# Substitutions in an antibody Fv against a bacterial four helix bundle protein

The target is a bacterial four helix bundle protein: MYHSFEDLDVWKKACRLATDTYTALKECRDYGLKDQMTRAAVSVASNIAEGAERDSKAEFARFMHIAKGSAAELRTQLYIATRLGVIPAPRAQELVEETKHIAAMLQNLTAKVHVKPKT

The starting Fv, with its heavy chain (HC) and light chain (LC) each numbered sequentially, is: VH: QVQLVQSGAEVKKPGSSVKVSCKASGGNFKRYLFSWVRQAPGQGLEYLGEVLPMYDITNYNKKFKGRVTITADKSTSTAYMELSSLRSEDTAVYYCARGLGEKKKKKKPKDYWGQGTMVTVSS VL: DVVMTQSPLSLPVTLGQPASISCRSSQSLRLLPDMIYLNWFQQRPGQSPRRLIYKASNRDSGVPDRFSGSGSGTDFTLKISRVEAEDVGVYYCMQSFESPKTFGQGTKLEIK

Here is the predicted structure of the unmutated complex.
């Protein structure tokens, strides 16, 4: 009956980001950093999905903002992982760019859904 | 009983605009994805874009370089597609469709299509 | 854009015989193991299209079981086990993985 979040481009990209983050950290033995990064990566996709299931514009926008925050968190952790040598710099840069792309898409979505009710 | 009823055929001059309507029945209009697809005479299907009325989320085929605007009016349960700067190559039947996106698991999915709107662009 | 390539473009078939239509995408349409963004549509002469198959292999509501889809990455097939007169029309594959959604060129199925 209802449209699924599974058709949202930003959700599909967030799922790929999450799996790519896991793959990039497969050999990582810094288990604390790995846990934080993979949690942040999954949270991007999870918050998009949760917002889409909430059935209100305000809640949708709120969860898109939370997802954008998770993308920024992951981006920061990717910079840290690069400086620590945990992820090869070219691979980390690809993921950093994807976090920026996803953040931009989420920003555009929230701009669209913050329409006042009376107009 | 879901039904999509489109506005009537149009004849337009190059450089003008056309706005096709798609009135939906069957309730819960704002929660469904509405898509626009066109078909030039004797040719295949071409995707134009879509709108999710609940959040006013739109996606457009960038091939049209911003000439397409897709909107939805929740109060009348009507989706619209406007194509500007018309060219003879835009002569086609324009379809609206509901249900081309992914569905929640609760129901076996079914798509619904309008009857099509012929738009003819001629000088 | 994801390019969808169908073959054959014209498919004459004897009534009661099987038919097979191929569709190839320029990139993988699989996000997750059972999440494949490939659809098949039928357009009968003079009618609006209708979807037959979603997620590569699942039939839409009301679609006869003589229609089946397969494939998992870039190569997909629509099969009709026994072609009936009502199956005449044009068949399209469509990817919904990446915007914009794109269709194949279409395969015109005709009865010999």
């Amino acid at each position: 009956m209802y449209h699924s979040f599974e058709d949202l481009d930003v959700w599909k990209k967030a799922c790929r980001l999450a799996t790519d983050t896991y793959t990039a950290l497969k050999e990582c033995r810094d288990y604390g950093l790995k846990d934080q990064m993979t949690r942040a990566a999954v949270s991007v996709a999870s918050n998009i999905a949760e917002g889409a299931e909430r059935d209100s514009k305000a809640e949708f926008a709120r969860f898109m903002h939370i997802a954008k925050g998770s993308a920024a968190e992951l981006r920061t952790q990717l910079y840290i992982a690069t400086r620590l040598g945990v992820i090869p710099a070219p691979r980390a840069q690809e993921l950093v760019e994807e976090t920026k792309h996803i953040a931009a898409m989420l920003q555009n979505l929230t701009a669209k859904v913050h329409v006042k009710p009376k107009t | 009983q879901v039904q999509l009823v489109q506005s009537g055929a149009e004849v337009k001059k190059p450089g003008s605009s056309v706005k096709v309507s798609c009135k939906a029945s069957g309730g819960n209009f704002k929660r469904y994805l509405f898509s626009w697809v066109r078909q030039a005479p004797g040719q295949g299907l071409e995707y134009l874009g879509e709108v999710l009325p609940m959040y006013d989320i739109t996606n457009y085929n960038k091939k049209f370089k911003g000439r397409v605007t897709i909107t939805a009016d929740k109060s009348t349960s009507t989706a619209y597609m406007e194509l500007s700067s018309l060219r003879s190559e835009d002569t086609a039947v324009y379809y609206c469709a509901r249900g081309l996106g992914e569905k929640k698991k609760k129901k076996k999915p079914k798509d619904y299509w309008g009857q099509g709107t012929m738009v003819t662009v001629s000088s | 854009d994801v390019v969808m390539t169908q073959s054959p473009l014209s498919l004459p078939v004897t009534l009661g015989q099987p038919a097979s239509i191929s569709c190839r995408s320029s990139q993988s349409l699989r996000l997750l193991p059972d999440m494949i963004y490939l659809n098949w549509f039928q357009q009968r002469p003079g009618q609006s299209p209708r979807r037959l198959i979603y997620k590569a292999s699942n039939r839409d509501s009301g679609v006869p079981d003589r229609f089946s889809g397969s494939g998992s990455g870039t190569d997909f097939t629509l099969k009709i086990s026994r072609v009936e007169a009502e199956d005449v029309g044009v068949y399209y594959c469509m990817q919904s993985f990446e915007s914009p959604k794109t269709f194949g060129q279409g395969t015109k199925l005709e009865i010999k």

All structures and outcomes here are computed predictions, so real binding may differ.

## 1. HC D56E

HC D56E leaves predicted binding about the same. In CDR-H2, Asp56 only grazes target Lys112, whereas the longer glutamate forms a salt bridge with target Lys57 and rests against Pro117. HC Thr58 also gains a backbone hydrogen bond to target Lys112. These additions bring no clear benefit, and the starting design remains the baseline.

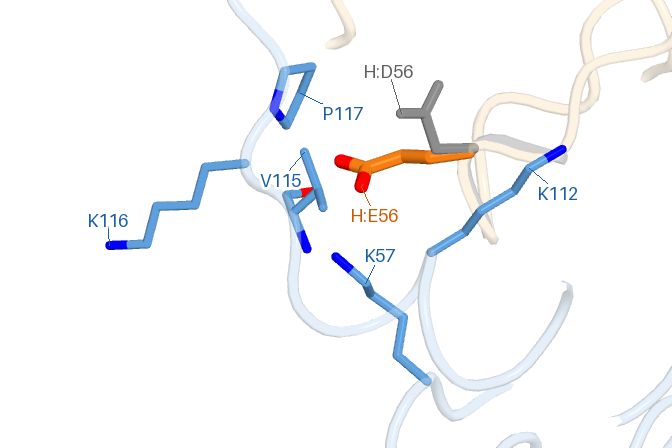
HC D56E is shown near target Lys57, Lys112 and Pro117, with the old side chain gray, the new one orange and target residues blue. In every panel, a dashed line is a polar contact in that particular model; the text counts only contacts that most of the models share.

## 2. LC Y37H

With LC Y37H, predicted binding is much weaker. Tyr37 in CDR-L1 hydrogen bonds to the backbone of target Glu6 and lies against Lys12. Histidine, probably too short to make that bond, merely brushes Lys12. Other contacts go too, including the salt bridge from LC Lys101 to target Asp7. Tyrosine stays.

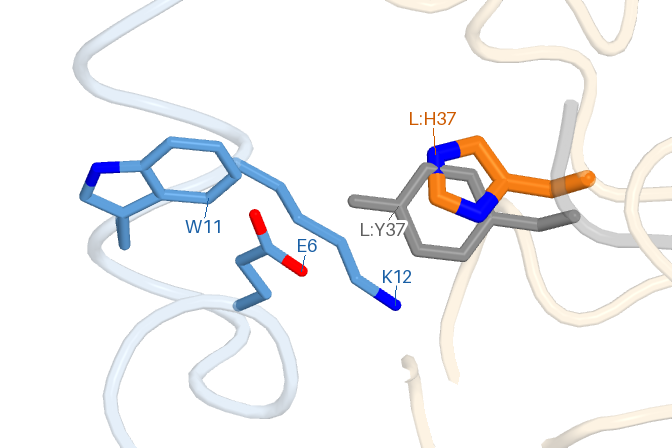
LC Y37H is shown with target Glu6, Trp11 and Lys12.

## 3. HC N28T, HC Y32R and LC S96G

Together, HC N28T, HC Y32R and LC S96G rank worse than the baseline. In CDR-H1, Thr28 loses asparagine's hydrogen bond to target Tyr2, while Arg32 keeps contact with Tyr2 but lets go of target Met1. Gly96 in CDR-L3 preserves the backbone hydrogen bond to target Lys12. HC Glu102 also loses its backbone pairing with target Ser4. A looser hold on the target's N-terminus may be responsible, though no single substitution can be blamed. None is kept.

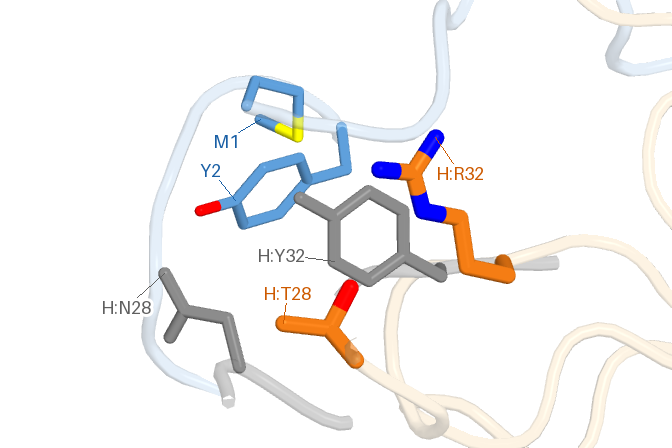
HC Y32R and N28T appear beside target Met1 and Tyr2.

## 4. HC Y55G, LC Y37F and LC S96Y

Combining HC Y55G, LC Y37F and LC S96Y is predicted to weaken binding sharply. The complex cannot be modelled reliably, so only the old contacts offer clues. Glycine removes the CDR-H2 ring that sat against target Lys57, Phe60 and Val113. LC Phe37 lacks a hydroxyl to offer target Glu6, and LC Tyr96 adds bulk near target Lys12. Any of these could matter, and all are dropped.

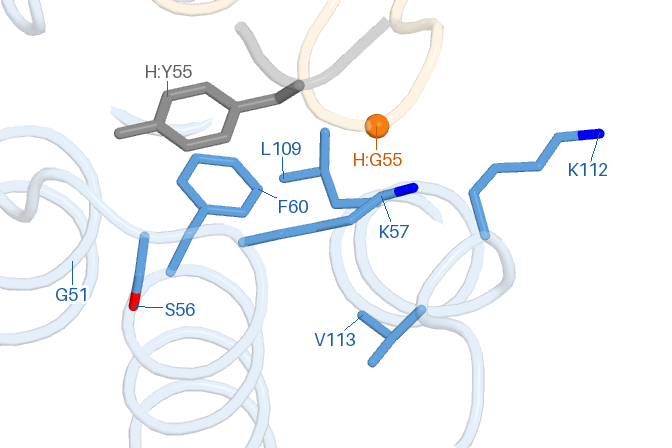
HC Y55G is shown with target residues including Lys57, Phe60 and Val113.

## 5. LC Y37G

LC Y37G ranks far worse, and the binder's placement is too uncertain to assign new contacts. Glycine supplies neither the hydroxyl that bonded to target Glu6 nor the ring that met Lys12, which plausibly explains the loss. The baseline stands.

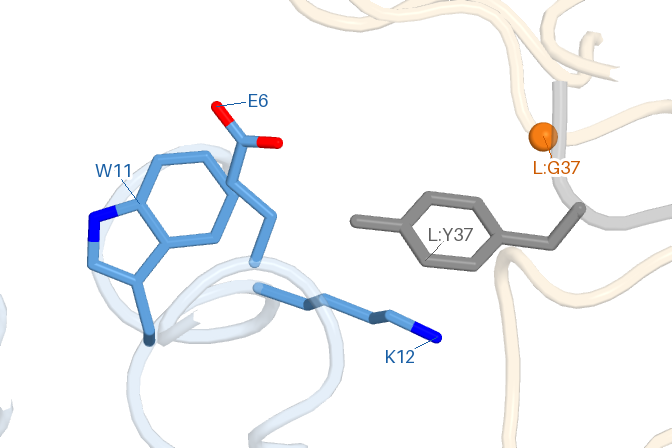
Target Glu6, Trp11 and Lys12 are drawn around LC Y37G.

## 6. HC N28M, HC R31F and LC Y37R

The set HC N28M, HC R31F and LC Y37R is predicted to diminish binding. HC Met28 still touches target Tyr2, but without a hydrogen bond. HC Phe31 keeps the backbone pairing with target His3 while giving up arginine's salt bridge to target Asp55. LC Arg37 retains the bond to the target's Glu6 backbone, yet no longer lies against Lys12. LC Lys101 loses its salt bridge to target Asp7 and sits near the similarly charged Lys12. These possible costs cannot be separated, and the set is discarded.

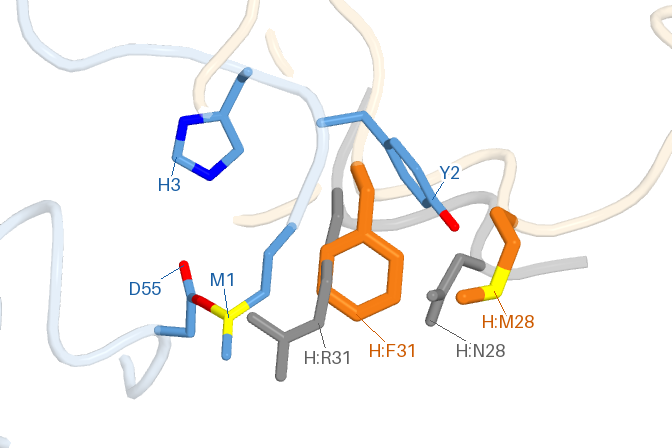
HC R31F and N28M are shown with target Met1, Tyr2, His3 and Asp55.

## 7. LC Y37W

Predicted binding is weaker with LC Y37W. Tryptophan spreads across target Glu6, Trp11 and Lys12, and LC Lys55 gains a salt bridge to Glu6, but tyrosine's hydrogen bond is gone. LC Leu31 and Met35 lose contact with target Lys12 and Glu6, respectively. The large ring seems a partial replacement, costing less than histidine or glycine. Tyrosine is retained.

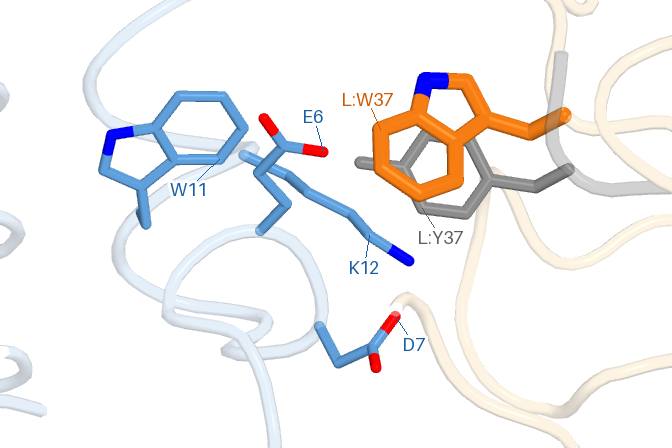
LC Y37W appears with target Glu6, Asp7, Trp11 and Lys12.

## 8. HC Y55F

HC Y55F is predicted to strengthen binding. The ring stays against target Lys57 and Phe60, leaves Val113, and now meets Ala52 and Ser56. This tyrosine made no hydrogen bond to the target, so removing its hydroxyl may let the ring settle in without burying an unpaired polar group. This design becomes the baseline.

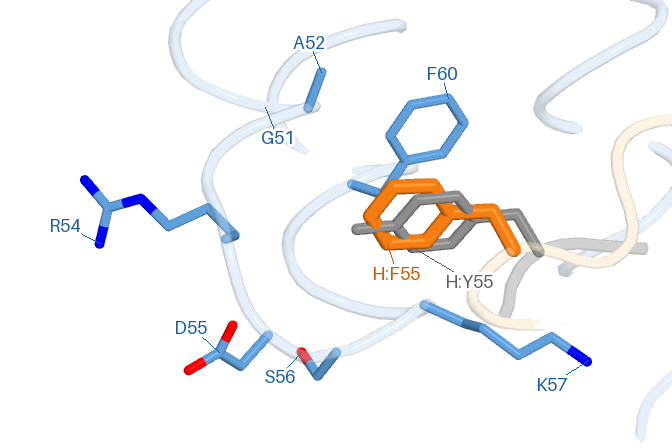
HC Y55F is shown among target Ala52, Ser56, Lys57 and Phe60.

## 9. HC E102L

HC E102L ranks worse. In the current baseline, this CDR-H3 glutamate only skims target Tyr2, His3 and Asp7, and leucine makes similarly faint contact with Ser4, Ala52 and Glu53. The cost may arise elsewhere: HC Asn28 loses target Tyr2, LC Ser99 loses its bond to target Asp9, and HC Lys74 approaches the positive target Lys57. Glutamate stays.

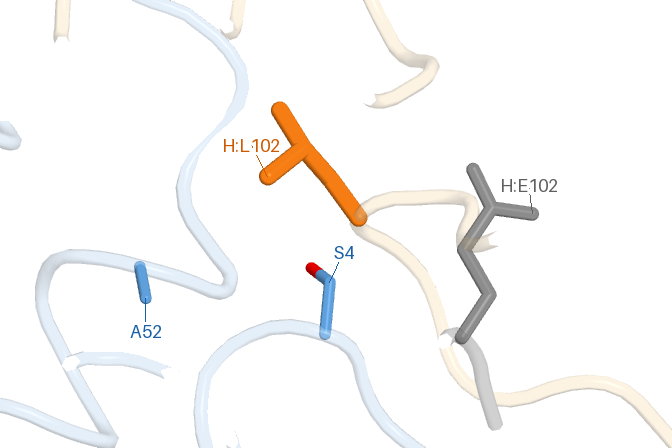
HC E102L is shown near target Ser4 and Ala52, with the old binder overlaid on the new pose.

## 10. LC S99D

LC S99D weakens predicted binding. Ser99 in CDR-L3 hydrogen bonds to target Asp9, and aspartate replaces that bond with a close approach between negative charges. Repulsion is the likely cause, and the substitution is not kept.

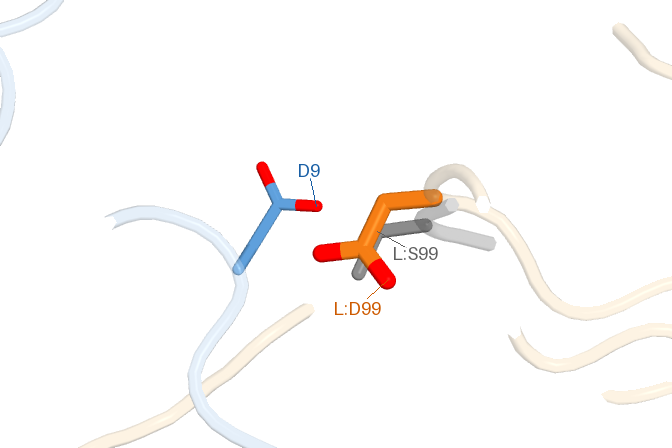
LC S99D is drawn beside target Asp9.

## 11. LC F97L

LC F97L is predicted to boost binding. Either residue hydrogen bonds to target Lys12 through its backbone. Next door, LC Glu98 gains a salt bridge to target Arg16, while LC Ser99 loses its bond to target Asp9. The smaller side chain may let CDR-L3 adjust in favor of that charge pair. Leucine joins HC Phe55 in the baseline.

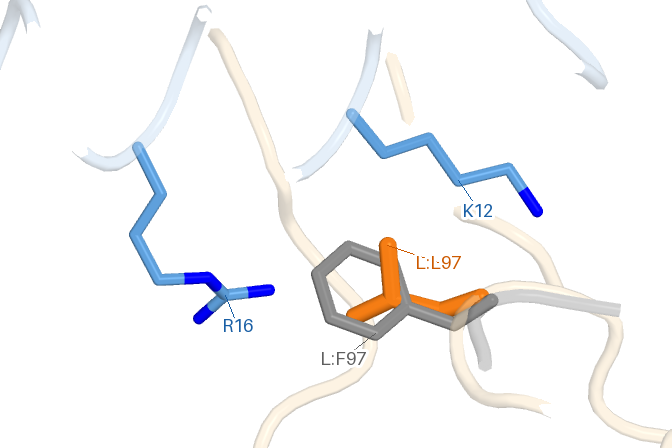
LC F97L is shown with target Lys12 and Arg16.

## 12. HC L33Y

Predicted binding is essentially unchanged by HC L33Y. Like leucine, tyrosine at this CDR-H1 position contacts target His3, and it also reaches Asp7. Among other shifts, HC Glu102 loses its backbone pairing with target Ser4, so gains and losses may cancel. The baseline keeps leucine.

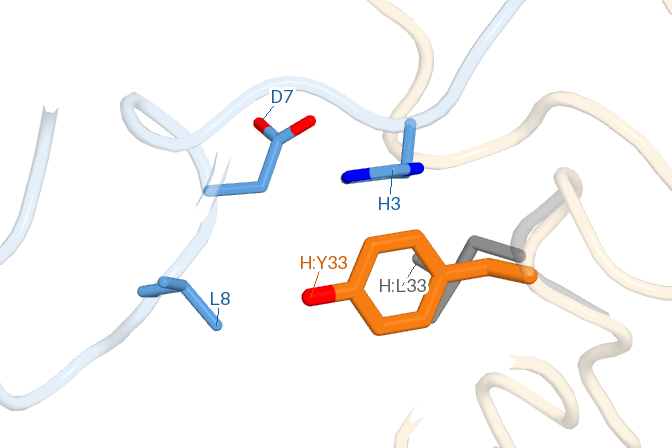
HC L33Y appears with target His3, Asp7 and Leu8.

## 13. HC T58I

HC T58I ranks about level with the baseline. Thr58 in CDR-H2 hydrogen bonds to target Lys112, whereas isoleucine finds no lasting contact. That bond seems to contribute little, perhaps because water can replace it. Threonine remains.

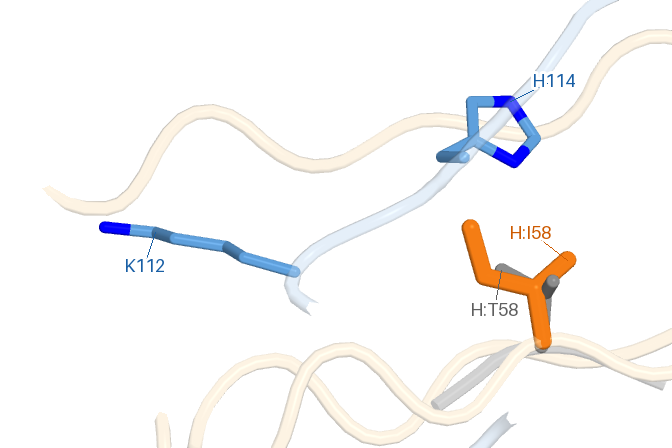
HC T58I is shown near target Lys112 and His114.

## 14. HC Y32H, HC N59Y and LC S96T

With HC Y32H, HC N59Y and LC S96T, predicted binding is stronger. HC His32 rests against target Tyr2, whereas the baseline's tyrosine met Met1. HC Tyr59 loses asparagine's slight contact with target Asp9, and LC Thr96 keeps the backbone bond to target Lys12. HC Arg31 and Leu52 now touch target Met1, and Arg31 adds a backbone pairing with target Tyr2, although the one between HC Glu102 and target Ser4 is lost. A better fit around the N-terminus is plausible, but this step does not isolate any substitution. All three are kept.

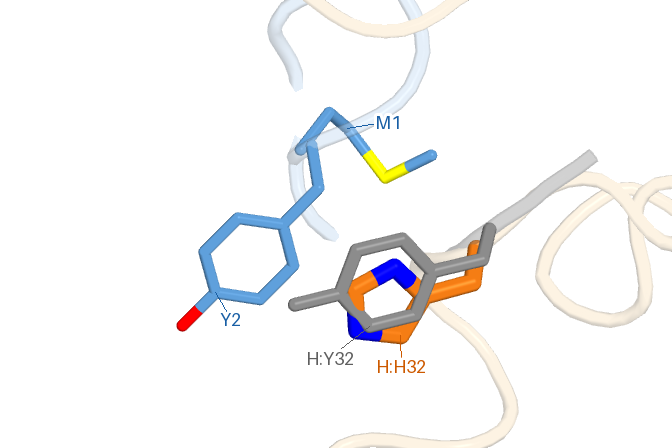
HC Y32H is shown beside target Met1 and Tyr2.

## The final design

The best design carries HC Y32H, Y55F and N59Y with LC S96T and F97L, and its predicted binding is far stronger than the starting design's.

Its sequence is: VH: QVQLVQSGAEVKKPGSSVKVSCKASGGNFKRHLFSWVRQAPGQGLEYLGEVLPMFDITYYNKKFKGRVTITADKSTSTAYMELSSLRSEDTAVYYCARGLGEKKKKKKPKDYWGQGTMVTVSS VL: DVVMTQSPLSLPVTLGQPASISCRSSQSLRLLPDMIYLNWFQQRPGQSPRRLIYKASNRDSGVPDRFSGSGSGTDFTLKISRVEAEDVGVYYCMQTLESPKTFGQGTKLEIK

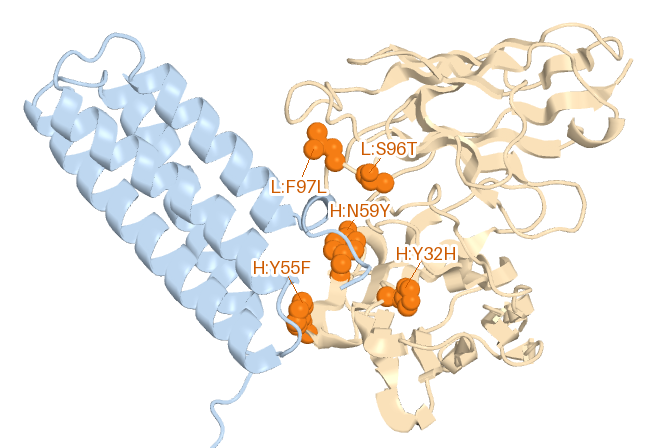
The final complex shows the target in pale blue, the binder in pale orange and the changed side chains as orange spheres.

## What this target wants

The predictions favor a close hold on the target's N-terminal loop, with HC Asn28 hydrogen bonding to target Tyr2, HC His32 alongside it, and HC Arg31 pairing with the loop's backbone and with target Asp55. Evidence for these positions comes only from combined substitutions. Single substitutions support a nonpolar aromatic ring at HC 55 against target Phe60, and leucine over phenylalanine at LC 97.

At LC 37, tyrosine is favored over histidine, glycine and tryptophan, apparently because it both bonds to the target's Glu6 backbone and lies against Lys12. The predictions disfavor a negative charge at LC 99 beside target Asp9, as well as leucine at HC 102. The substitutions tried at HC 33, 56 and 58 make little difference, even where they add contacts.